Mutations in a minibinder against a DNA primase/nucleoside triphosphatase C-terminal domain-containing protein

Target sequence: MQKAIAEYRAQNDWFGHFLEDKCELGASFRESSSSLYQAYRNYCIDTNEYIRSTTDFYSALENAGFKRINPKGKRFFAGLQLKTDDGDFEEFLG

Starting 88-residue minibinder: SSEAEKREMLEIFRRLGLRGEPGVKILKEIVRRLSEDPELAGKLEKVAELRDKLYYEGRRAFFDYLKKNPELAKAFRRTVREVYEELQ

Here is the predicted structure of the unmutated complex.
């Protein structure tokens, strides 16, 4: 019983670990659904974790309270963005 | 000119907090100024798209669009310096 409960929590924590390690939260933040899933997949590969489906991943985002938005038919989530270092600024500056 | 200027601009980005949520307000002001920039009068559709990236797609999409549009990027860098100087 307790071993099964711990395994259940570990399965649910897969999303929390990704959020904590790869995302920043903020009401003004937006990130594309595809960029989020690609970052999630890369995270799983880097950590040797099972890669869940897009359906499961996007459901986890919605269950955590991040709203799906569709500006001009493109799919984004509101309330978070991927963590970055200065790399994206450095690429922009040339 | 390029490496020293790049480091200076990176420091300005950091001091303005452009990575965080408070920096979103600064980016919105910069986009507003770009919509009135005489050097961009022929590129207002691109400025509108840049604004839409910031408001709806996020910071990464915003900078990716600037990277693909060098004339916008140049005006953006100039305007960032102007805003930074005003805040000093």
């Amino acid at each position: 019983m307790q071993k099964a409960i711990a395994e259940y929590r570990a399965q649910n924590d897969w999303f929390g670990h990704f959020l904590e390690d790869k995302c920043e939260l903020g009401a003004s933040f937006r990130e594309s659904s595809s960029s989020l899933y690609q970052a999630y997949r890369n995270y799983c590969i880097d950590t040797n974790e099972y890669i869940r489906s897009t359906t499961d991943f996007y459901s986890a985002l919605e269950n955590a309270g991040f709203k799906r938005i569709n500006p001009k038919g493109k799919r984004f989530f509101a309330g978070l963005q991927l963590k970055t270092d200065d790399g994206d600024f450095e690429e922009f500056l040339g | 000119s390029s490496e020293a200027e790049k480091r200076e601009m990176l420091e300005i980005f950091r001091r303005l907090g452009l990575r965080g949520e408070p920096g979103v307000k600064i980016l919105k002001e910069i986009v507003r100024r770009l919509s009135e920039d005489p050097e961009l009068a022929g590129k207002l559709e691109k400025v509108a798209e840049l604004r839409d990236k910031l408001y709806y797609e996020g910071r990464r999409a915003f900078f990716d669009y600037l990277k693909k549009n060098p004339e916008l990027a140049k005006a953006f860098r100039r305007t960032v310096r102007e805003v930074y100087e005003e805040l000093q």

The structures and effects described here come from a structural model, so they are plausible predictions that no experiment has verified.

The binder mutation L10R is predicted to weaken binding relative to the starting design, which remains the parent. L10, in the binder's first helix, lies against D86, F89, E90 and L93 of a target helix. The mutant cannot be placed reliably on the target, so the arginine's contacts are unknown. Losing leucine's nonpolar packing may be costly in this background.

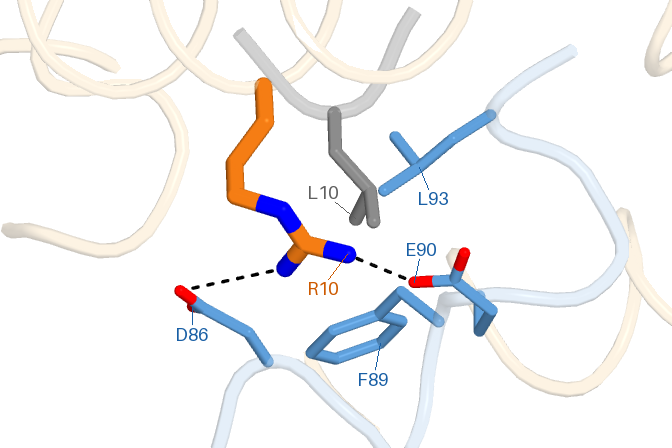
L10R beside target D86, F89, E90 and L93, with the old side chain gray, the new one orange and target residues blue. Only one of the repeated predictions is pictured each time, with dashes for its possible hydrogen bonds; a bond that most other predictions lack is treated as absent in the text.

Together, E21M and E57L are predicted to weaken binding and are not kept. Binder E21, in helix 2, hydrogen-bonds to target S28 and to the backbone of A27 and S28, while binder E57, in helix 3, forms a salt bridge with target K74. Neither nonpolar replacement can reproduce these bonds, but the mutant's pose is uncertain and the two effects cannot be separated.

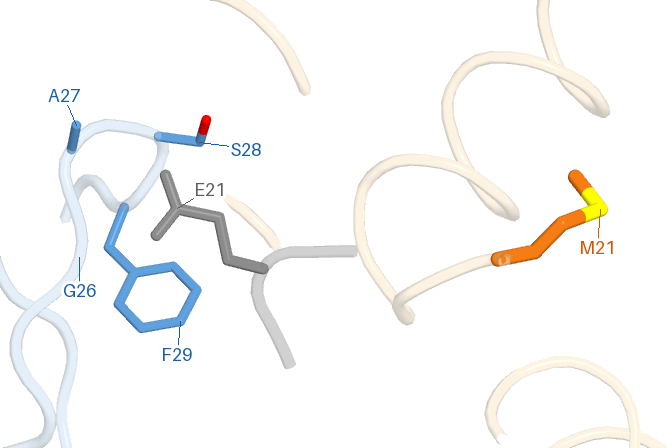
E21M, laid onto the parent's pose, with target G26, A27, S28 and F29.

Combining R19A with G58A is also expected to weaken binding, leaving the parent unchanged. Both positions lie in binder loops. R19 forms a salt bridge with target D86 and rests on D85 and F89, whereas G58 only grazes target R30. Alanine lacks arginine's reach and charge, which may explain the result, although no dependable pose emerges and G58A could contribute.

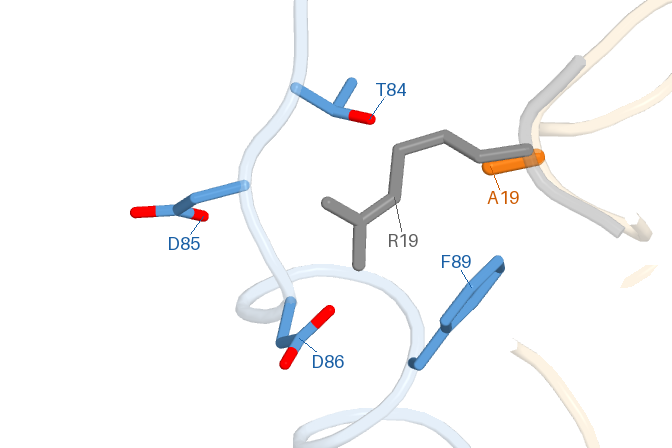
R19A, laid onto the parent's pose, with target T84, D85, D86 and F89.

F13Y is predicted to weaken binding and is discarded. Binder F13, in helix 1, sits against the hydrophobic target residues F89, F92 and L93. The model does not settle on a position for the mutant, but an added hydroxyl plausibly suits these nonpolar surroundings poorly.

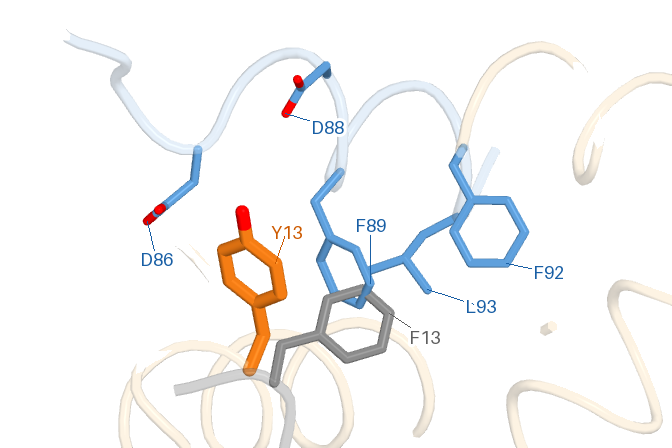
F13Y with target D86, D88, F89, F92 and L93.

The pair E57F and R59M is predicted to strengthen binding, and this mutant becomes the parent. Binder F57 gives up the salt bridge to target K74 but extends its packing from target F76 to P71, K72 and K74. In binder helix 4, M59 rests on target F29, where R59 had bonded to T84 and D88 and touched F89.

Nearby, binder Y56 gains a backbone hydrogen bond to target R30, binder E49 loses its salt bridge to target K72, and the like charges of binder K53 and target K74 are no longer close. An aromatic ring probably suits the proline and the aliphatic stems of the lysines, though neither mutation can be credited alone.

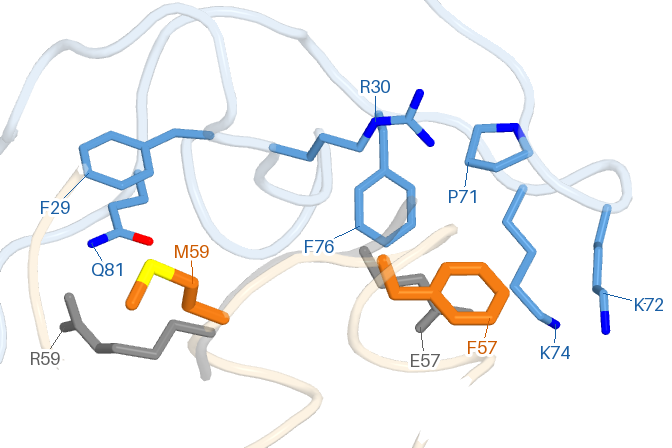
E57F and R59M with target F29, R30, P71, K72, K74, F76 and Q81.

K67I is predicted to weaken binding greatly and is dropped. In the new parent, K67 of binder helix 4 lies along target F92 and hydrogen-bonds to the backbone of target D88. The mutant has no trustworthy pose. Lysine's long, flexible chain with a polar tip may serve this site in a way that short, branched isoleucine cannot.

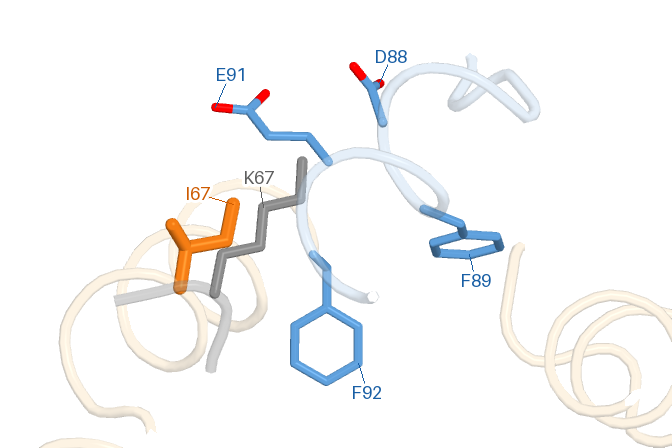
K67I with target D88, F89, E91 and F92.

Weaker binding is predicted for F57M combined with R77G, so the parent stands. Binder M57 still touches target P71 and F76 but not K72 or K74, and neighboring Y56 loses its hold on target R30, P71 and K72. In binder helix 5, glycine forfeits R77's hydrogen bond to the target F92 backbone and its packing on L93. Either loss could outweigh the salt bridge regained between binder E49 and target K72.

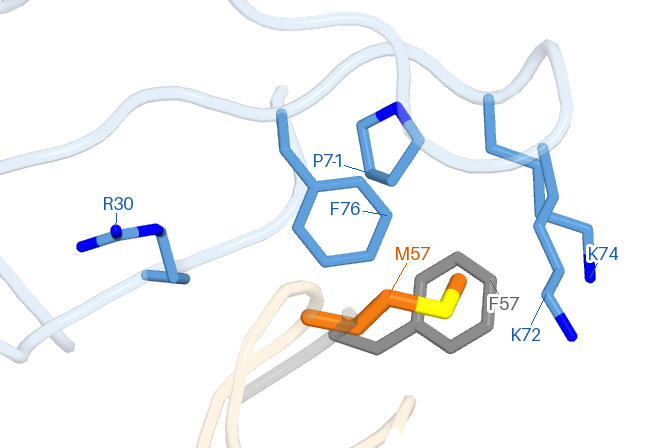
F57M with target R30, P71, K72, K74 and F76.

F63Y is predicted to strengthen binding and is carried into the parent. This residue of binder helix 4 packs against target F89 and F92 both before and after the mutation. Tyrosine preserves the aromatic ring, and its hydroxyl is evidently tolerated here, but the contacts do not explain the gain.

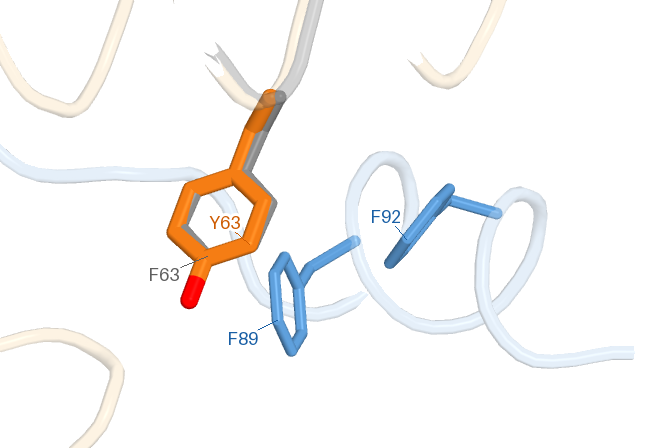
F63Y with target F89 and F92.

L10R together with F57G is expected to weaken binding sharply, and neither is retained. Binder R10 forms a salt bridge with target E90 and keeps the leucine's contact with L93. Binder G57 merely brushes target R30 and F76, abandoning the ring's packing on P71, K72 and K74. Removing that ring, and placing flexible glycine in a helix, is the likelier cause, although the pairing leaves this unproven.

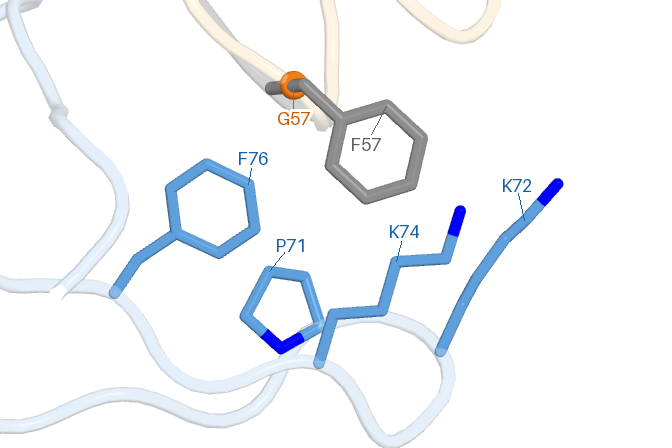
F57G with target P71, K72, K74 and F76.

On the current parent, F13Y is predicted to weaken binding greatly and is again set aside. Binder Y13 keeps the phenylalanine's contacts with target F89 and L93 and also touches F92, so lost packing does not account for the result. The hydroxyl may be costly to bury against this hydrophobic patch, which would fit its effect in both backgrounds.

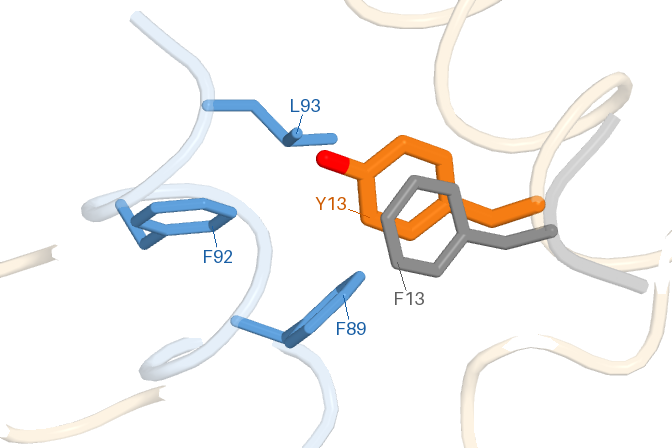
F13Y with target F89, F92 and L93.

Pairing L10R with E21D is predicted to strengthen binding, and both mutations enter the parent. Binder R10 turns a packing contact with target E90 into a salt bridge while staying against L93. The shorter binder D21 no longer reaches target F29 but preserves the hydrogen bonds to A27 and S28. Binder R60 also gains a backbone hydrogen bond to target Q81.

Because L10R alone was unfavorable in the starting design, its value may depend on the surrounding sequence, or the gain may come from E21D.

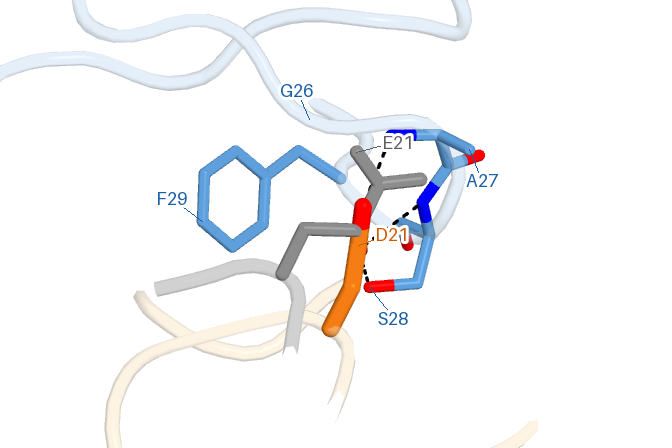
E21D with target G26, A27, S28 and F29.

For R19M with K67D, the prediction is much weaker binding, and the parent is kept. Binder R19, which now only packs on target F89, gives way to a methionine that touches T84 instead. Binder D67 keeps the lysine's contact with target F92 and adds packing on F89 and hydrogen bonds to the E91 and F92 backbone, while binder R60 loses its bond to target Q81. Both mutations remove positive charge near an acidic target helix, which may matter more than the added contacts.

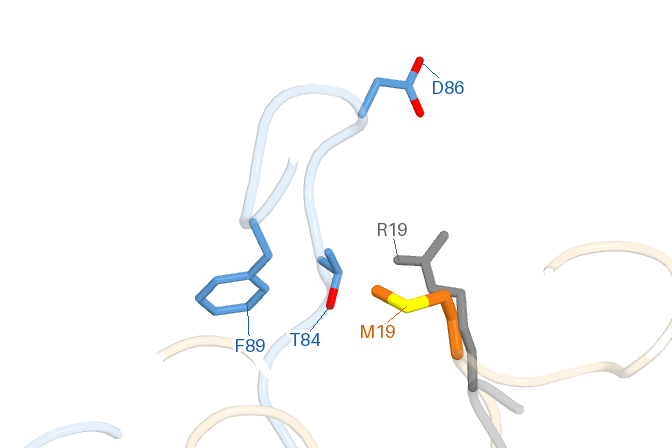
R19M with target T84, D86 and F89.

R60A is predicted to weaken binding and is not adopted. R60, in binder helix 4, forms a salt bridge with target E31 and packs on L82, both in strands. Alanine retains only the backbone hydrogen bond to target Q81. Since this is a single mutation, the loss probably reflects the missing charge and length of the side chain.

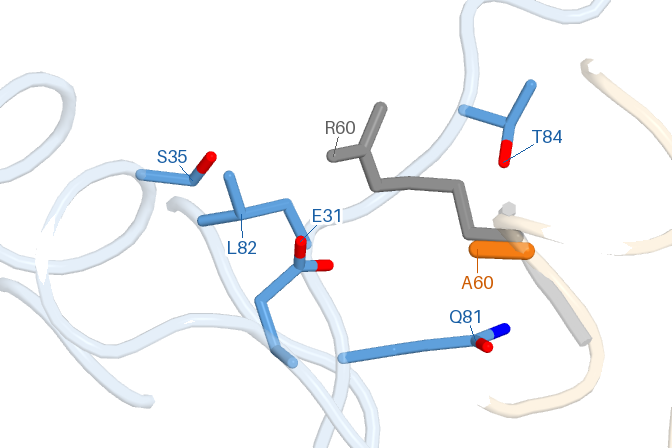
R60A with target E31, S35, Q81, L82 and T84.

The mutant carrying R19K and D52Y is expected to weaken binding substantially, so the parent is unchanged. Binder K19 stays on target F89 and gains a salt bridge to D86. In binder helix 3, Y52 merely leans on target K72, with which D52 formed a salt bridge. The new ion pair may not compensate for the old one, or lysine may be a poor substitute for arginine despite its charge.

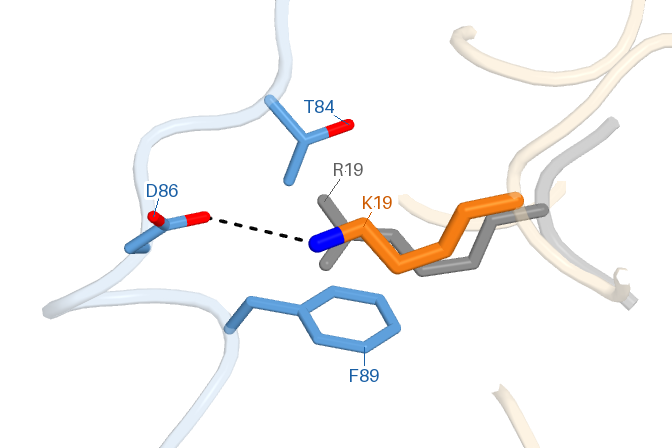
R19K with target T84, D86 and F89.

R19E and Y63V together are predicted to weaken binding greatly and are discarded. In the parent, both binder residues touch target F89, and Y63 also touches F92. The mutant's placement is too uncertain to assign contacts. Glutamate could be repelled by target D86, and valine is probably too small to cover both rings.

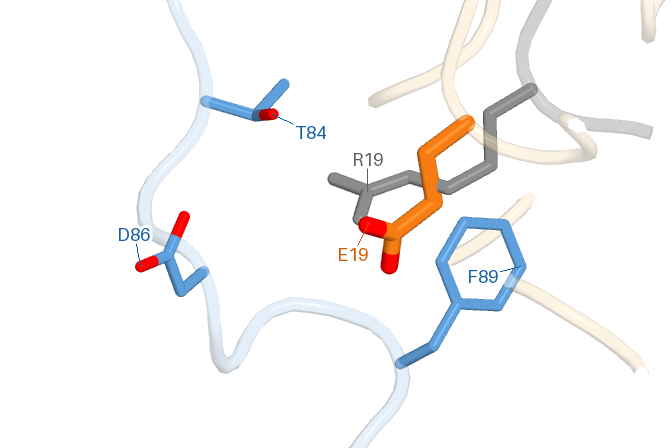
R19E with target T84, D86 and F89.

Introducing M59I with A73F is predicted to weaken binding, and the parent is retained. Binder I59 still packs on target F29, and F73, in binder helix 5, touches target F92 as the alanine did. However, binder F76 loses contact with F92, and binder R10 shifts its packing from target L93 to E90. The bulky new ring may crowd its neighbors around F92, though branching at position 59 could also contribute.

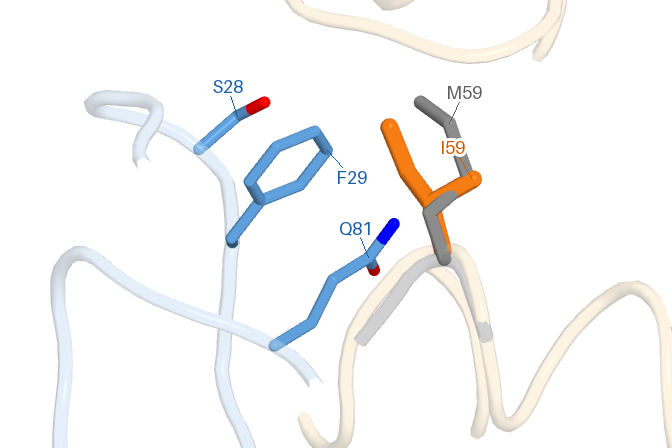
M59I with target S28, F29 and Q81.

Much weaker binding is predicted when Y55Q is combined with Y63E, and neither is carried forward. Position 55, in binder helix 3, makes only glancing contact with target R30 as either residue. Binder E63 keeps target F92 but loses F89, and binder A73 also loses contact with F92. Replacing an aromatic ring with a carboxylate beside these phenylalanines is the more likely cause, although it is not tested alone.

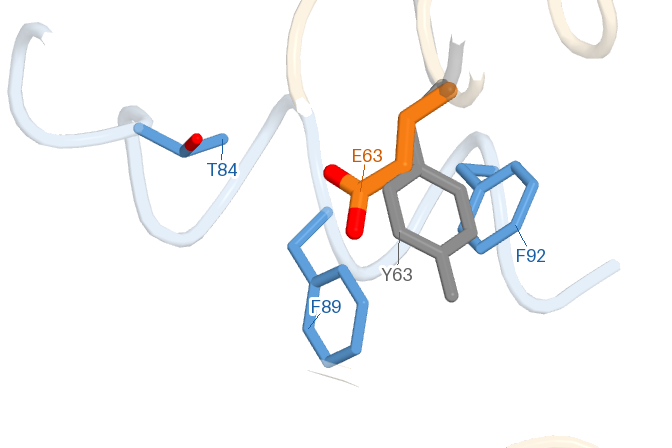
Y63E with target T84, F89 and F92.

R19F is predicted to weaken binding markedly, so the arginine stays. Binder F19 packs on target F89 just as R19 does, and the only contact lost is between binder A73 and target F92, which hardly explains so large an effect. Arginine may offer longer-range attraction to the acidic helix or support the binder's own loop. Charge may not be the whole story, since the lysine mutant, with D52Y, also fared poorly.

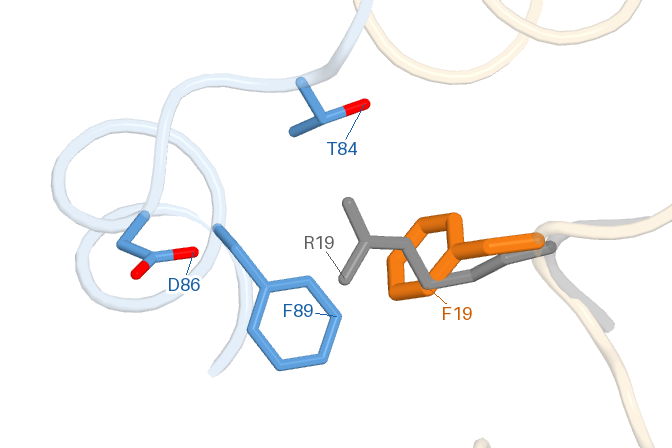
R19F with target T84, D86 and F89.

The binder mutation F76I is expected to weaken binding greatly and is not kept. This helix 5 position still touches target F92 as isoleucine, and binder K6 and R77 make new contacts with target G94 and F92, respectively. Yet binder F13, M59 and K67 lose their packing on target L93, F29 and F92, respectively. Such scattered losses suggest that the ring helps position the binder's helices as well as touching the target.

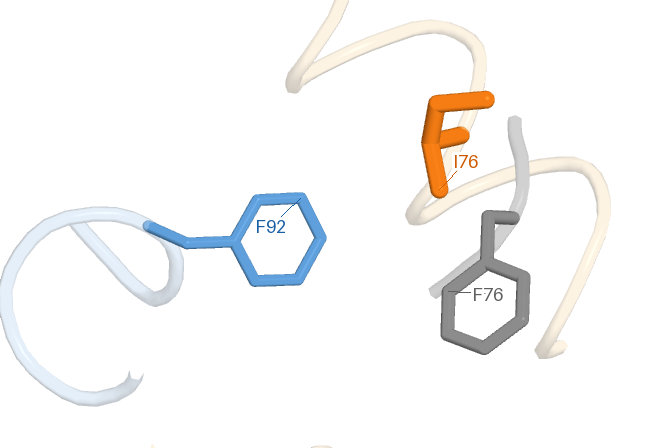
F76I with target F92.

The best design overall is the parent carrying L10R, E21D, E57F, R59M and F63Y. It is predicted to bind much more strongly than the starting design, and its interface is modelled with confidence.

Final sequence: SSEAEKREMREIFRRLGLRGDPGVKILKEIVRRLSEDPELAGKLEKVAELRDKLYYFGMRAFYDYLKKNPELAKAFRRTVREVYEELQ

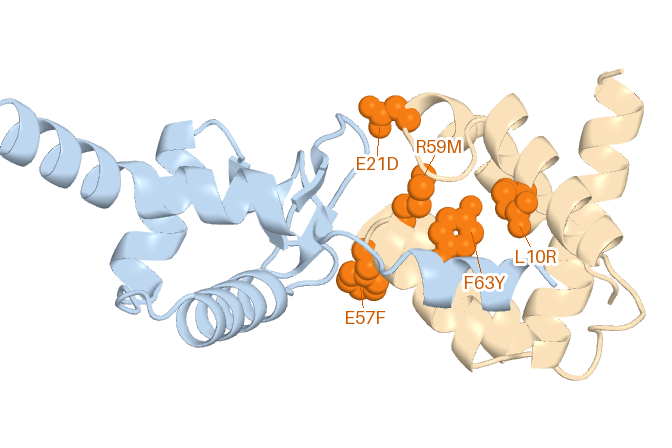
The final complex, with the target pale blue, the binder pale orange and side chains that differ from the start shown as orange spheres.

The predictions favor a binder that surrounds target F89, F92 and L93 with aromatic side chains: phenylalanine at binder positions 13 and 76, and tyrosine at 63. Binder M9, L66 and A73 add nonpolar contacts, and the long side chains of K67 and R77 lie against the same patch. At the target's P71 to F76 segment, the favored combination is phenylalanine at binder position 57 beside Y56, with D52 opposite target K72. Binder M59 covers target F29.

Among polar contacts, the predictions favor a carboxylate at binder position 21 for the target's A27 and S28 loop, arginine at 60 for target E31, and arginine retained at 19. Arginine at 10 pairs with target E90 but is favored only alongside E21D in the improved background. The single mutations F13Y, R19F, R60A, K67I and F76I are all predicted to weaken binding. On the less direct evidence of double mutants, it also seems best to avoid removing the ring at 57 or 63, adding bulk at 73, or placing acidic residues at 19, 63 or 67, near the target's acidic helix.